The target is a sporulation initiation factor Spo0A C-terminal domain-containing protein from Lachnospiraceae.

Target sequence: MHKYQSYERELKKILIHMGITPNYRGYDYIVLAIQLSFENPARLQYVTKELYPVIGKKYRTDWRAVEHSIRVTILRSWESDPTRFEKFLGMRNKEKPSAGKFLAALYAYLLIEFEEEAI

Starting binder sequence: MKEIKKIIKLLKEALKIAERMIEAAKDSKEAVEFTIAYDTFKDMLSYYKEEEKDGDDDGDPPILKKAKKFLEKMVKRLKKMLKKLKKKNK

In silico complex, binder last:
């Protein structure tokens, strides 16, 4: 069984808890972004070159639209209840996290939460 | 204010463990995975250090206790990961 498939249920639970539901385009992009990051975590270090374009190709859109959709999705979650980010990111932000920072924090949490499967 | 200090201590511990995991990584993929975790904890630490400076906090809100418990869990898991990594490398 593939490692990131084990975490996928928890990822979707986190997203729903944050008010990020499947009816938002950003939901699909975030799920795929995390999948691609478990395949190659270097993608999280080069999101505009190595991550968003791959997502854009699959959804037949450009990488800027992918980033925008993720940013809007994060903004909606943050505006409704910024404290949701404290559990996930370990902090209450005075400003919304960037799309890249959000994805990296999600990835780090899942990597650690599923430590038996990651190593 | 008390909870923030405990959170900062936990984040410093998480950073030390993640750094050791980067050093013990067998390949570039593992090193990058652990570096992403390290950078996330570094960002969290920066945030809470700023909150400590701002904070003449008249109490520890319940959300900070939740954040502390979250980080205690993460540090515990990081310790397990480091032990496994050292066993595989020896």
């Amino acid at each position: 069984m593939h490692k990131y498939q084990s975490y996928e249920r928890e990822l979707k639970k986190i997203l729903i808890h944050m008010g990020i539901t499947p009816n938002y385009r950003g939901y699909d992009y975030i799920v795929l972004a995390i999948q691609l990051s478990f395949e190659n975590p270097a993608r999280l270090q080069y999101v505009t070159k190595e991550l968003y374009p791959v997502i854009g190709k699959k959804y037949r859109t450009d990488w800027r639209a992918v980033e925008h959709s993720i940013r809007v999705t994060i903004l909606r979650s943050w505006e409704s209840d910024p404290t949701r980010f404290e559990k996930f990111l370990g902090m209450r932000n005075k400003e919304k996290p960037s799309a890249g920072k959000f994805l990296a924090a999600l990835y780090a949490y899942l990597l650690i939460e599923f430590e038996e499967e990651a190593i | 204010m008390k909870e923030i200090k405990k959170i900062i201590k936990l984040l410093k511990e998480a950073l030390k463990i993640a750094e050791r995991m980067i050093e013990a990584a067998k390949d570039s993929k593992e090193a990058v995975e652990f570096t992403i975790a390290y950078d996330t904890f570094k960002d969290m630490l920066s945030y809470y250090k700023e909150e400590e400076k701002d904070g003449d906090d008249d109490g520890d809100p319940p959300i900070l206790k939740k954040a502390k418990k979250f980080l205690e869990k993460m540090v515990k898991r990081l310790k397990k990961m480091l032990k496994k990594l050292k066993k595989k490398n020896k």

Every structure here, and every gain, loss or lack of change, is a computed estimate rather than a measurement.

What happens when A67L and L78K are made together in the binder's third helix? The modelled interface deteriorates sharply, and no reliable bound arrangement emerges. In the parent sequence, A67 rests against the target's E86 and L78 against its I112. Leucine may crowd the first site, or lysine may bring a charge to a greasy patch at the second.

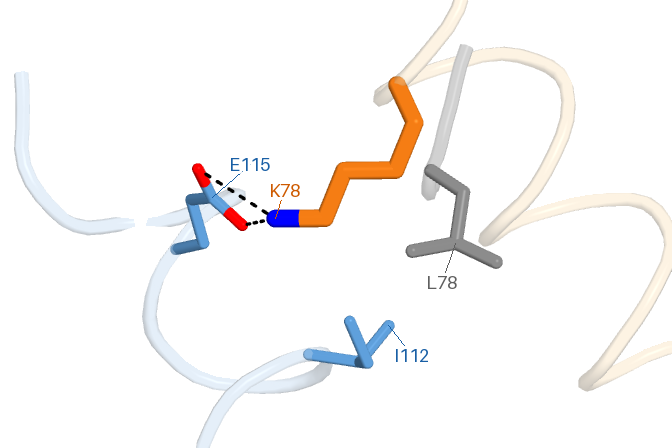
Close-up of L78K near target I112 and E115, with the old side chain gray, the new one orange and target residues blue. Throughout, dashed lines are the polar contacts of just the one model drawn; only those that persist from model to model count as bonds in the text.

How does the second helix take A37S with Y48V? The modelled interface deteriorates greatly, leaving the binder's placement uncertain. A37 only grazes target A108 and I112, while Y48 hydrogen-bonds to target E86. Valine cannot make that bond, and serine adds a hydroxyl beside nonpolar residues, so either replacement could be responsible.

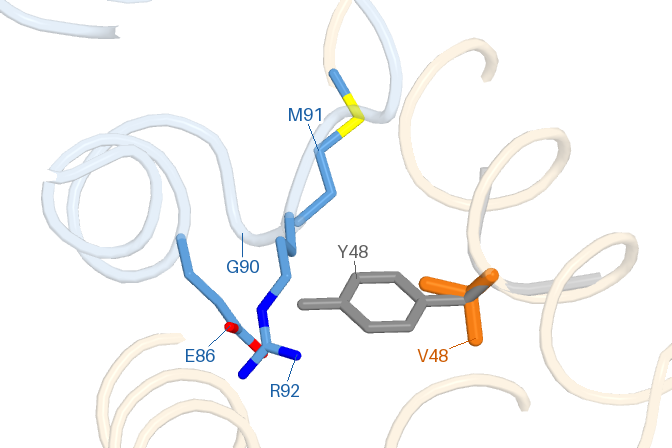
Y48V, with the mutant laid onto the earlier pose, beside target E86, G90, M91 and R92.

What do two aromatic replacements, E51W and M81Y, do? The modelled interface deteriorates. W51, in the second helix, lies against target R92, where glutamate only brushed K94. Y81, in the third, keeps methionine's contact with target E115 but loses I112. Binder Y47, Y48 and A67 also lose contacts, including the hydrogen bond to E86, which suggests the added bulk disturbs neighboring packing.

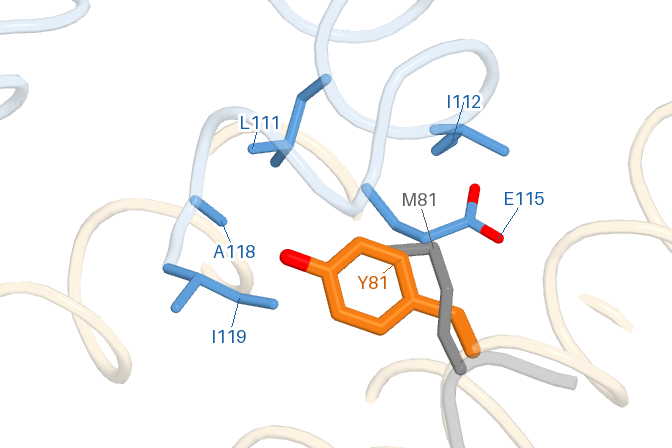
M81Y among target L111, I112, E115, A118 and I119.

Do K26Q and D58N, both in binder loops, make a difference? The modelled interface improves, and this mutant becomes the parent sequence. Position 26 has no lasting target contact before or after. N58 now skims target R92, and neighboring binder D57 gains a salt bridge to that arginine. The loop may sit more favorably, though neither replacement is tested alone.

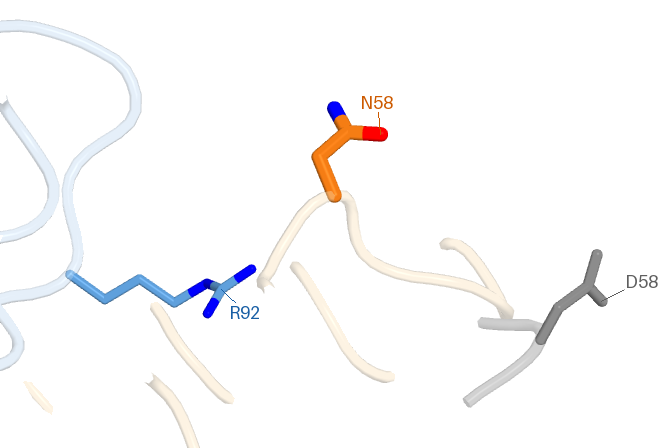
D58N near target R92, with the old binder laid onto the new pose.

What follows from K29P with N58Q? A large deterioration of the modelled interface. K29, early in the second helix, lies against target P41 and hydrogen-bonds to the backbone of F38, despite the like charge of target K3 nearby. Proline keeps neither contact, and Q58 loses the light touch on R92. New salt bridges elsewhere apparently do not compensate.

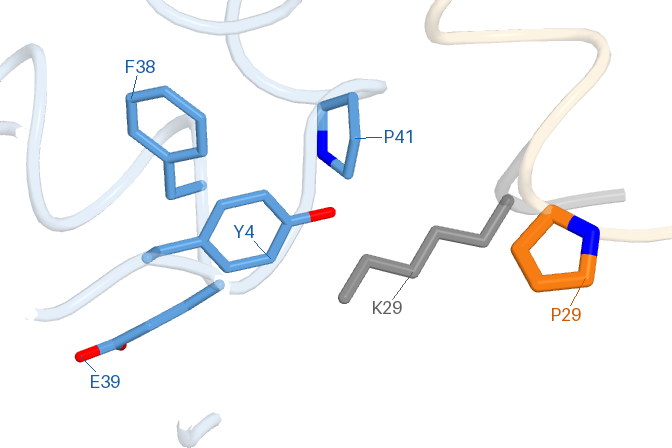
K29P beside target Y4, F38, E39 and P41.

How does a mutant carrying D43Q and I63K fare? Its modelled interface deteriorates severely. In the second helix, Q43 still touches target K101 but cannot form aspartate's salt bridge. In the third, K63 keeps isoleucine's contact with target T83 but loses E86. The salt bridges from binder D54 and D57 also vanish, so weakened charge pairing is a plausible cause.

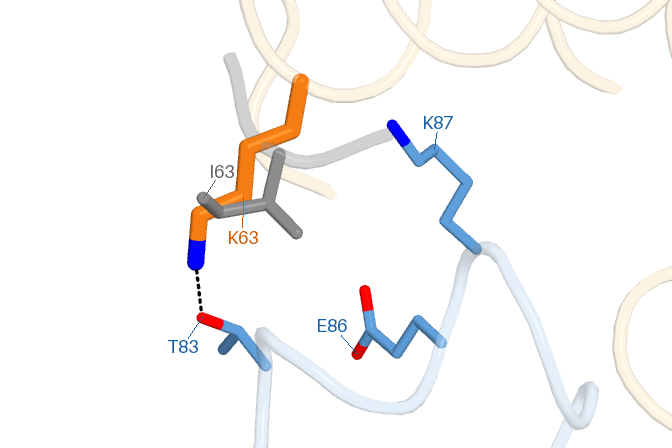
I63K beside target T83, E86 and K87.

What is the effect of K29F with M74Y? The modelled interface deteriorates. F29 leans on target E39 and P41 but gives up lysine's backbone hydrogen bond. Y74, in the third helix, keeps methionine's contacts with target Y109 and I112 and adds a hydrogen bond to the Y109 backbone. With gains as well as a loss, the contacts do not readily explain the result.

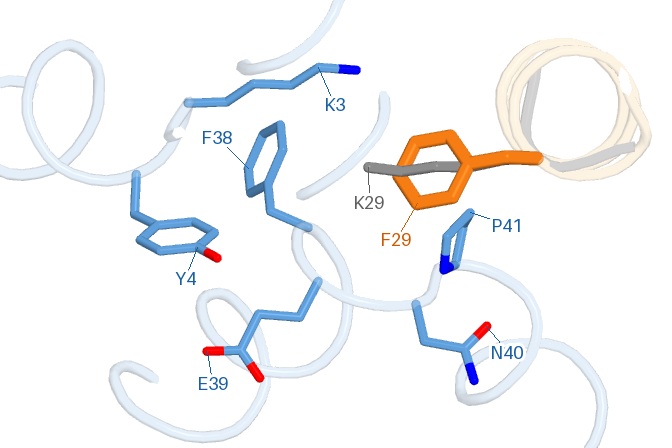
K29F near target K3, Y4, F38, E39, N40 and P41.

What does F70L do on its own in the third helix? The modelled interface improves, and L70 joins the parent sequence. Phenylalanine touches target F88, L89, G90 and Y109, whereas leucine touches only L89 and Y109. Binder M74 also loses Y109, and the D57 salt bridge disappears. Leucine may simply fit this hydrophobic site more comfortably than a rigid ring, even with fewer contacts.

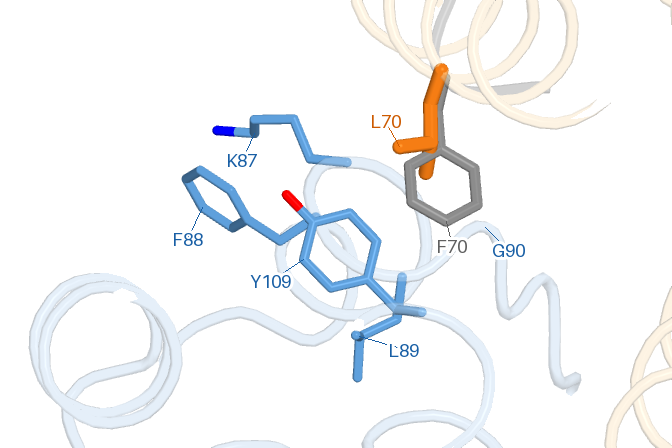
F70L among target K87, F88, L89, G90 and Y109.

What comes of combining I36V and K80F? The modelled interface deteriorates. I36, in the second helix, nestles among target P41, L44, A104 and Y107, and the shorter valine no longer reaches P41. F80, in the third helix, lies against target E116, which lysine only grazed. An underfilled pocket or the loss of positive charge beside glutamate could account for this.

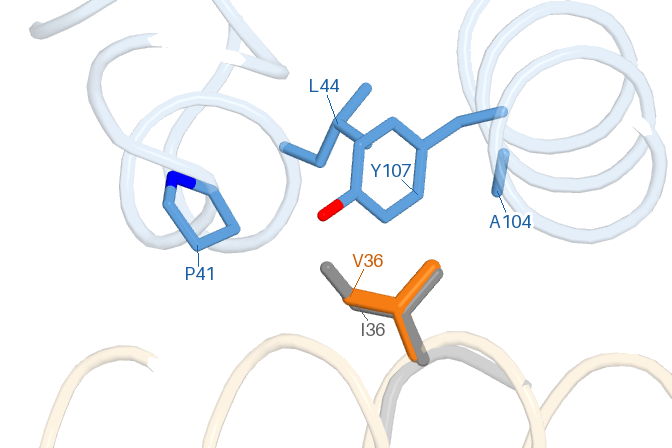
I36V among target P41, L44, A104 and Y107.

And if the same positions take I36L and K80A? Here the modelled interface deteriorates steeply. Leucine retains target P41, L44 and Y107 but misses A104, while A80 makes no lasting contact. The pocket may prefer isoleucine's particular branching, but both mutants at position 36 also remove K80, so the effects cannot be separated.

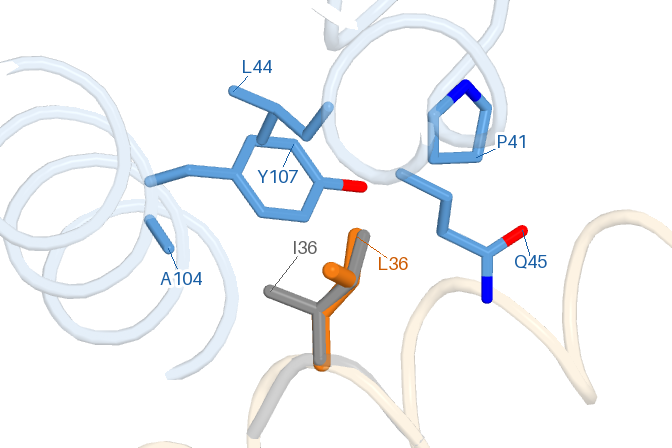
I36L among target P41, L44, Q45, A104 and Y107.

How does the binder respond to E33F with L70V? The modelled interface deteriorates by a wide margin. F33, in the second helix, keeps glutamate's contact with target L111 but trades P41 for Y107. V70 keeps target Y109 and loses L89. Binder T40 and F41 also lose target A108 and I112, respectively. The ring may wedge the helix away, and valine may be too short for its site.

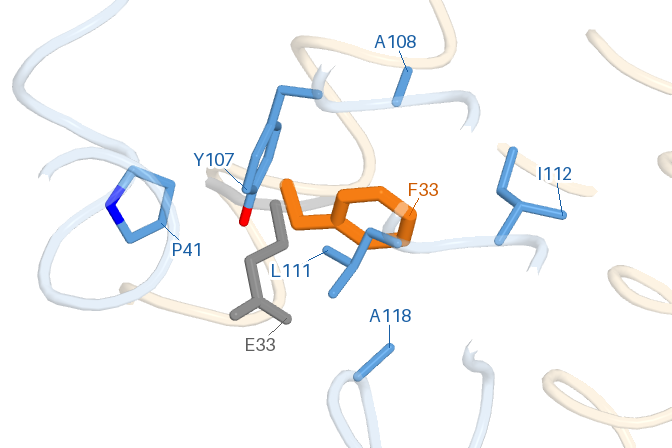
E33F near target P41, Y107, A108, L111, I112 and A118.

What does removing a single methyl group through A37G do? The modelled interface deteriorates drastically, and the binder has no dependable position on the target. A37 makes only slight contact with target A108, so the contacts alone explain little. Alanine favors helices more than glycine or the serine tried earlier, and may both steady the second helix and fill a small gap.

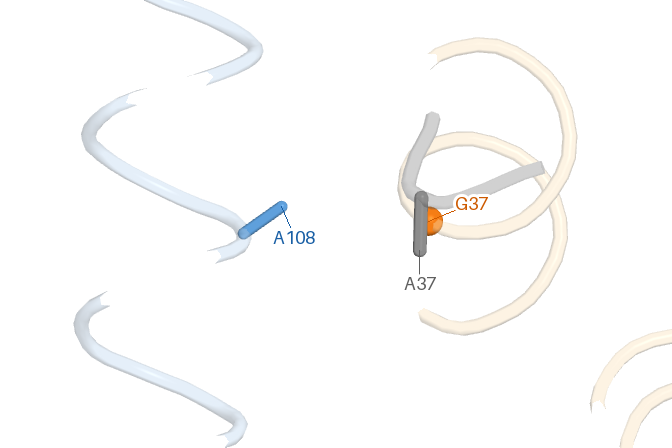
A37G beside target A108.

How does L64F play out in the third helix? The modelled interface deteriorates. Leucine lightly touches target E86 and R92, and phenylalanine holds neither. Although binder I63 and L70 gain contacts, Y48 loses both R92 and its hydrogen bond to E86, and Y47 loses target N93. The larger ring probably unsettles these tyrosines.

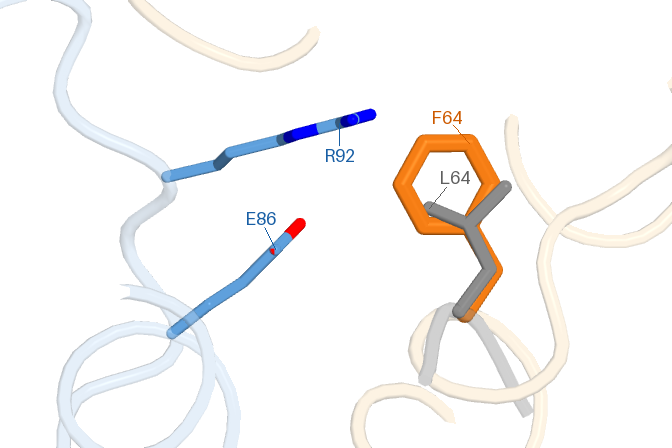
L64F near target E86 and R92.

What happens with R77W, further along that helix? The modelled interface deteriorates heavily, with no trustworthy complex predicted. R77 lies along target I112 and E113, forming a salt bridge with E113 and a hydrogen bond to its backbone. Tryptophan has neither the charge nor the flexibility that appear to suit this acidic edge.

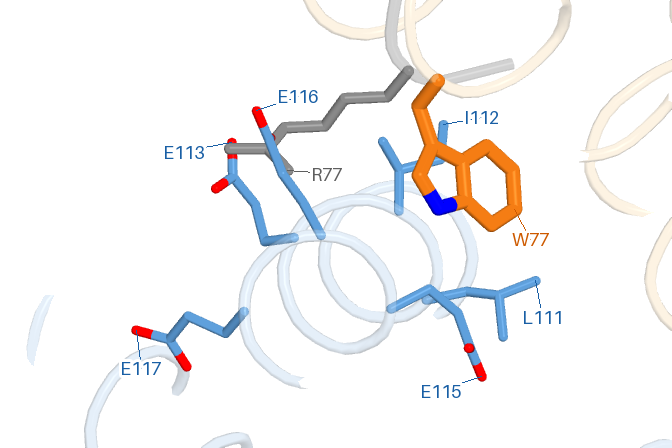
R77W near target L111, I112, E113, E115, E116 and E117.

What about R77K together with M81I? The modelled interface is essentially unchanged, and the parent sequence stays. K77 still lies along target I112 and E113, though without the salt bridge or hydrogen bond, and I81 keeps methionine's contacts with I112 and E115. Those polar bonds therefore seem dispensable here, provided a slender, positive side chain remains.

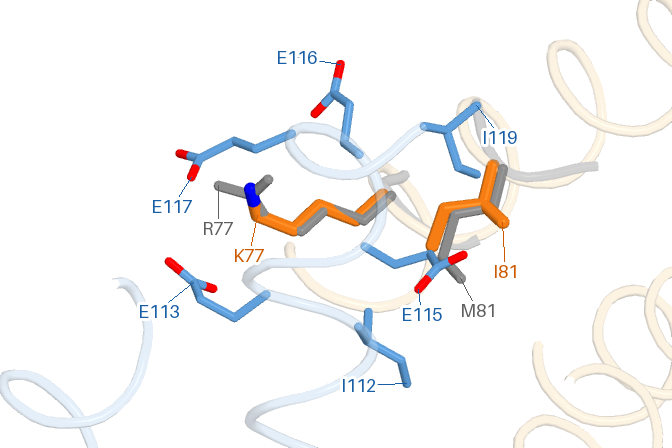
R77K and M81I near target I112, E113, E115, E116, E117 and I119.

How do R77Y and M81R compare at those positions? The modelled interface deteriorates sharply, and no convincing binding arrangement remains. Tyrosine, like tryptophan, puts an uncharged ring where arginine met target E113. R81 brings a charge to the place where methionine covered target I112. The result with R77W suggests the ring could be enough, but R81 may contribute.

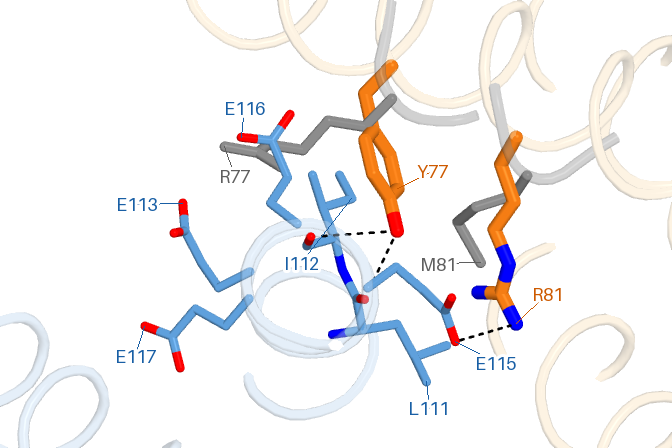
R77Y and M81R near target L111, I112, E113, E115, E116 and E117.

What do E33A and T40V bring to the second helix? The modelled interface improves, and both replacements enter the parent sequence. A33 keeps target P41 and exchanges L111 for Y107. V40 retains threonine's contacts with target A105 and A108 and adds A104, although binder K29 loses its hydrogen bond to F38. Removing polar groups from this largely nonpolar face probably helps, but the credit cannot be divided.

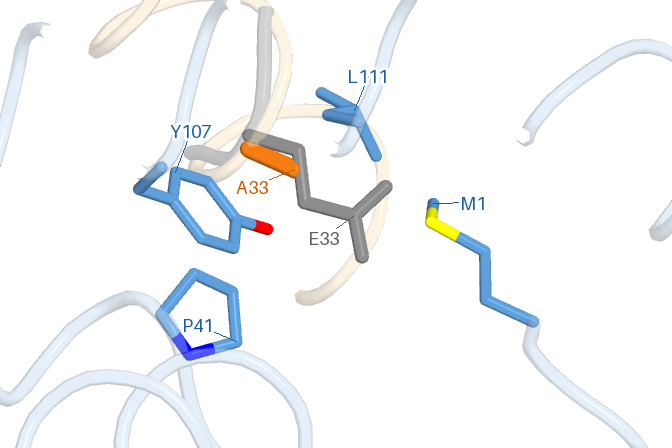
E33A near target M1, P41, Y107 and L111.

Where does Y48R with I63L lead? The modelled interface deteriorates greatly, and the binder shifts on the target. Y48 hydrogen-bonds to target E86 and rests on R92, whereas arginine only grazes E86 despite their opposite charges. I63 sits against target T83, E86 and K87, while leucine merely brushes E86 and G90. Both replacements seem to loosen this end of the interface.

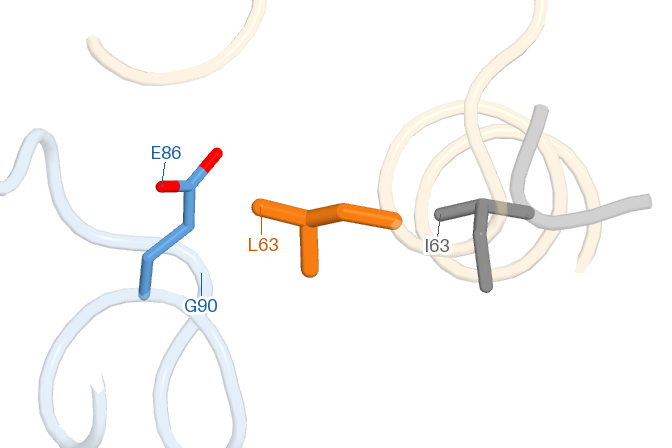
I63L near target E86 and G90, with the old binder laid onto the new pose.

Does K80R alter anything? The modelled interface holds about steady, so the parent sequence keeps lysine. The salt bridge moves from target E116 to E115, and binder L85 gains contact with target I119. Either positive side chain seems able to find a partner on this acidic stretch.

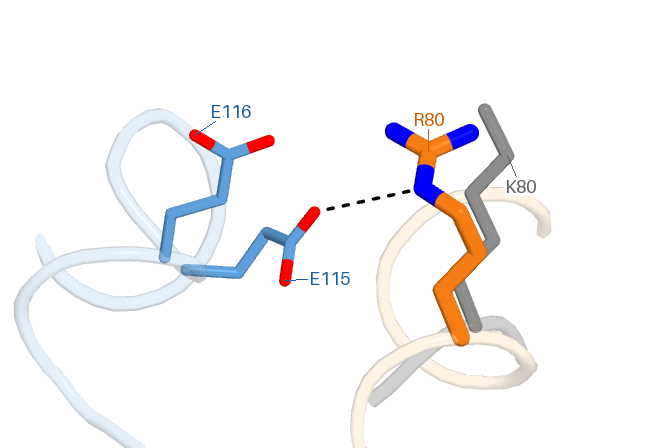
K80R beside target E115 and E116.

The best design overall carries K26Q, E33A, T40V, D58N and F70L. Its modelled interface is confidently predicted and greatly improved over the start.

Final binder sequence: MKEIKKIIKLLKEALKIAERMIEAAQDSKEAVAFTIAYDVFKDMLSYYKEEEKDGDDNGDPPILKKAKKLLEKMVKRLKKMLKKLKKKNK

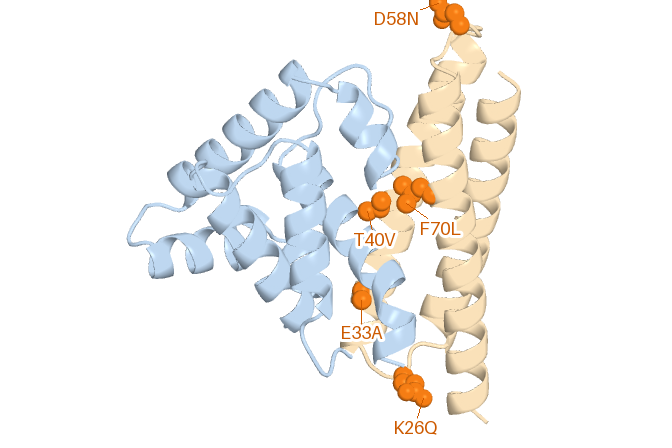
The whole final complex, with the target pale blue, the binder pale orange and side chains that differ from the start shown as orange spheres.

For this target, the predictions favor two helices with closely fitted, mostly modest hydrophobic side chains. On the binder's second helix, A33, I36, A37 and V40 face the patch formed by target P41, L44, A104, A105, Y107 and A108. On the third, leucine at 70 meets target L89 and Y109, while M74, L78 and M81 join the second helix's F41 around target I112. Binder Y48 and I63 hold the region around target E86.

Around this core, the predictions favor complementary charges: binder D43, E51 and D54 opposite target K101, R92 and K94, and flexible positive residues at 73, 77 and 80 opposite target E113, E115 and E116. They argue most directly against glycine at 37 and large rings at 64, 70 and 77. Less certainly, since the replacements came in pairs, they disfavor proline at 29, a ring at 33, charges at 63, 78 or 81, and giving up I36 or Y48.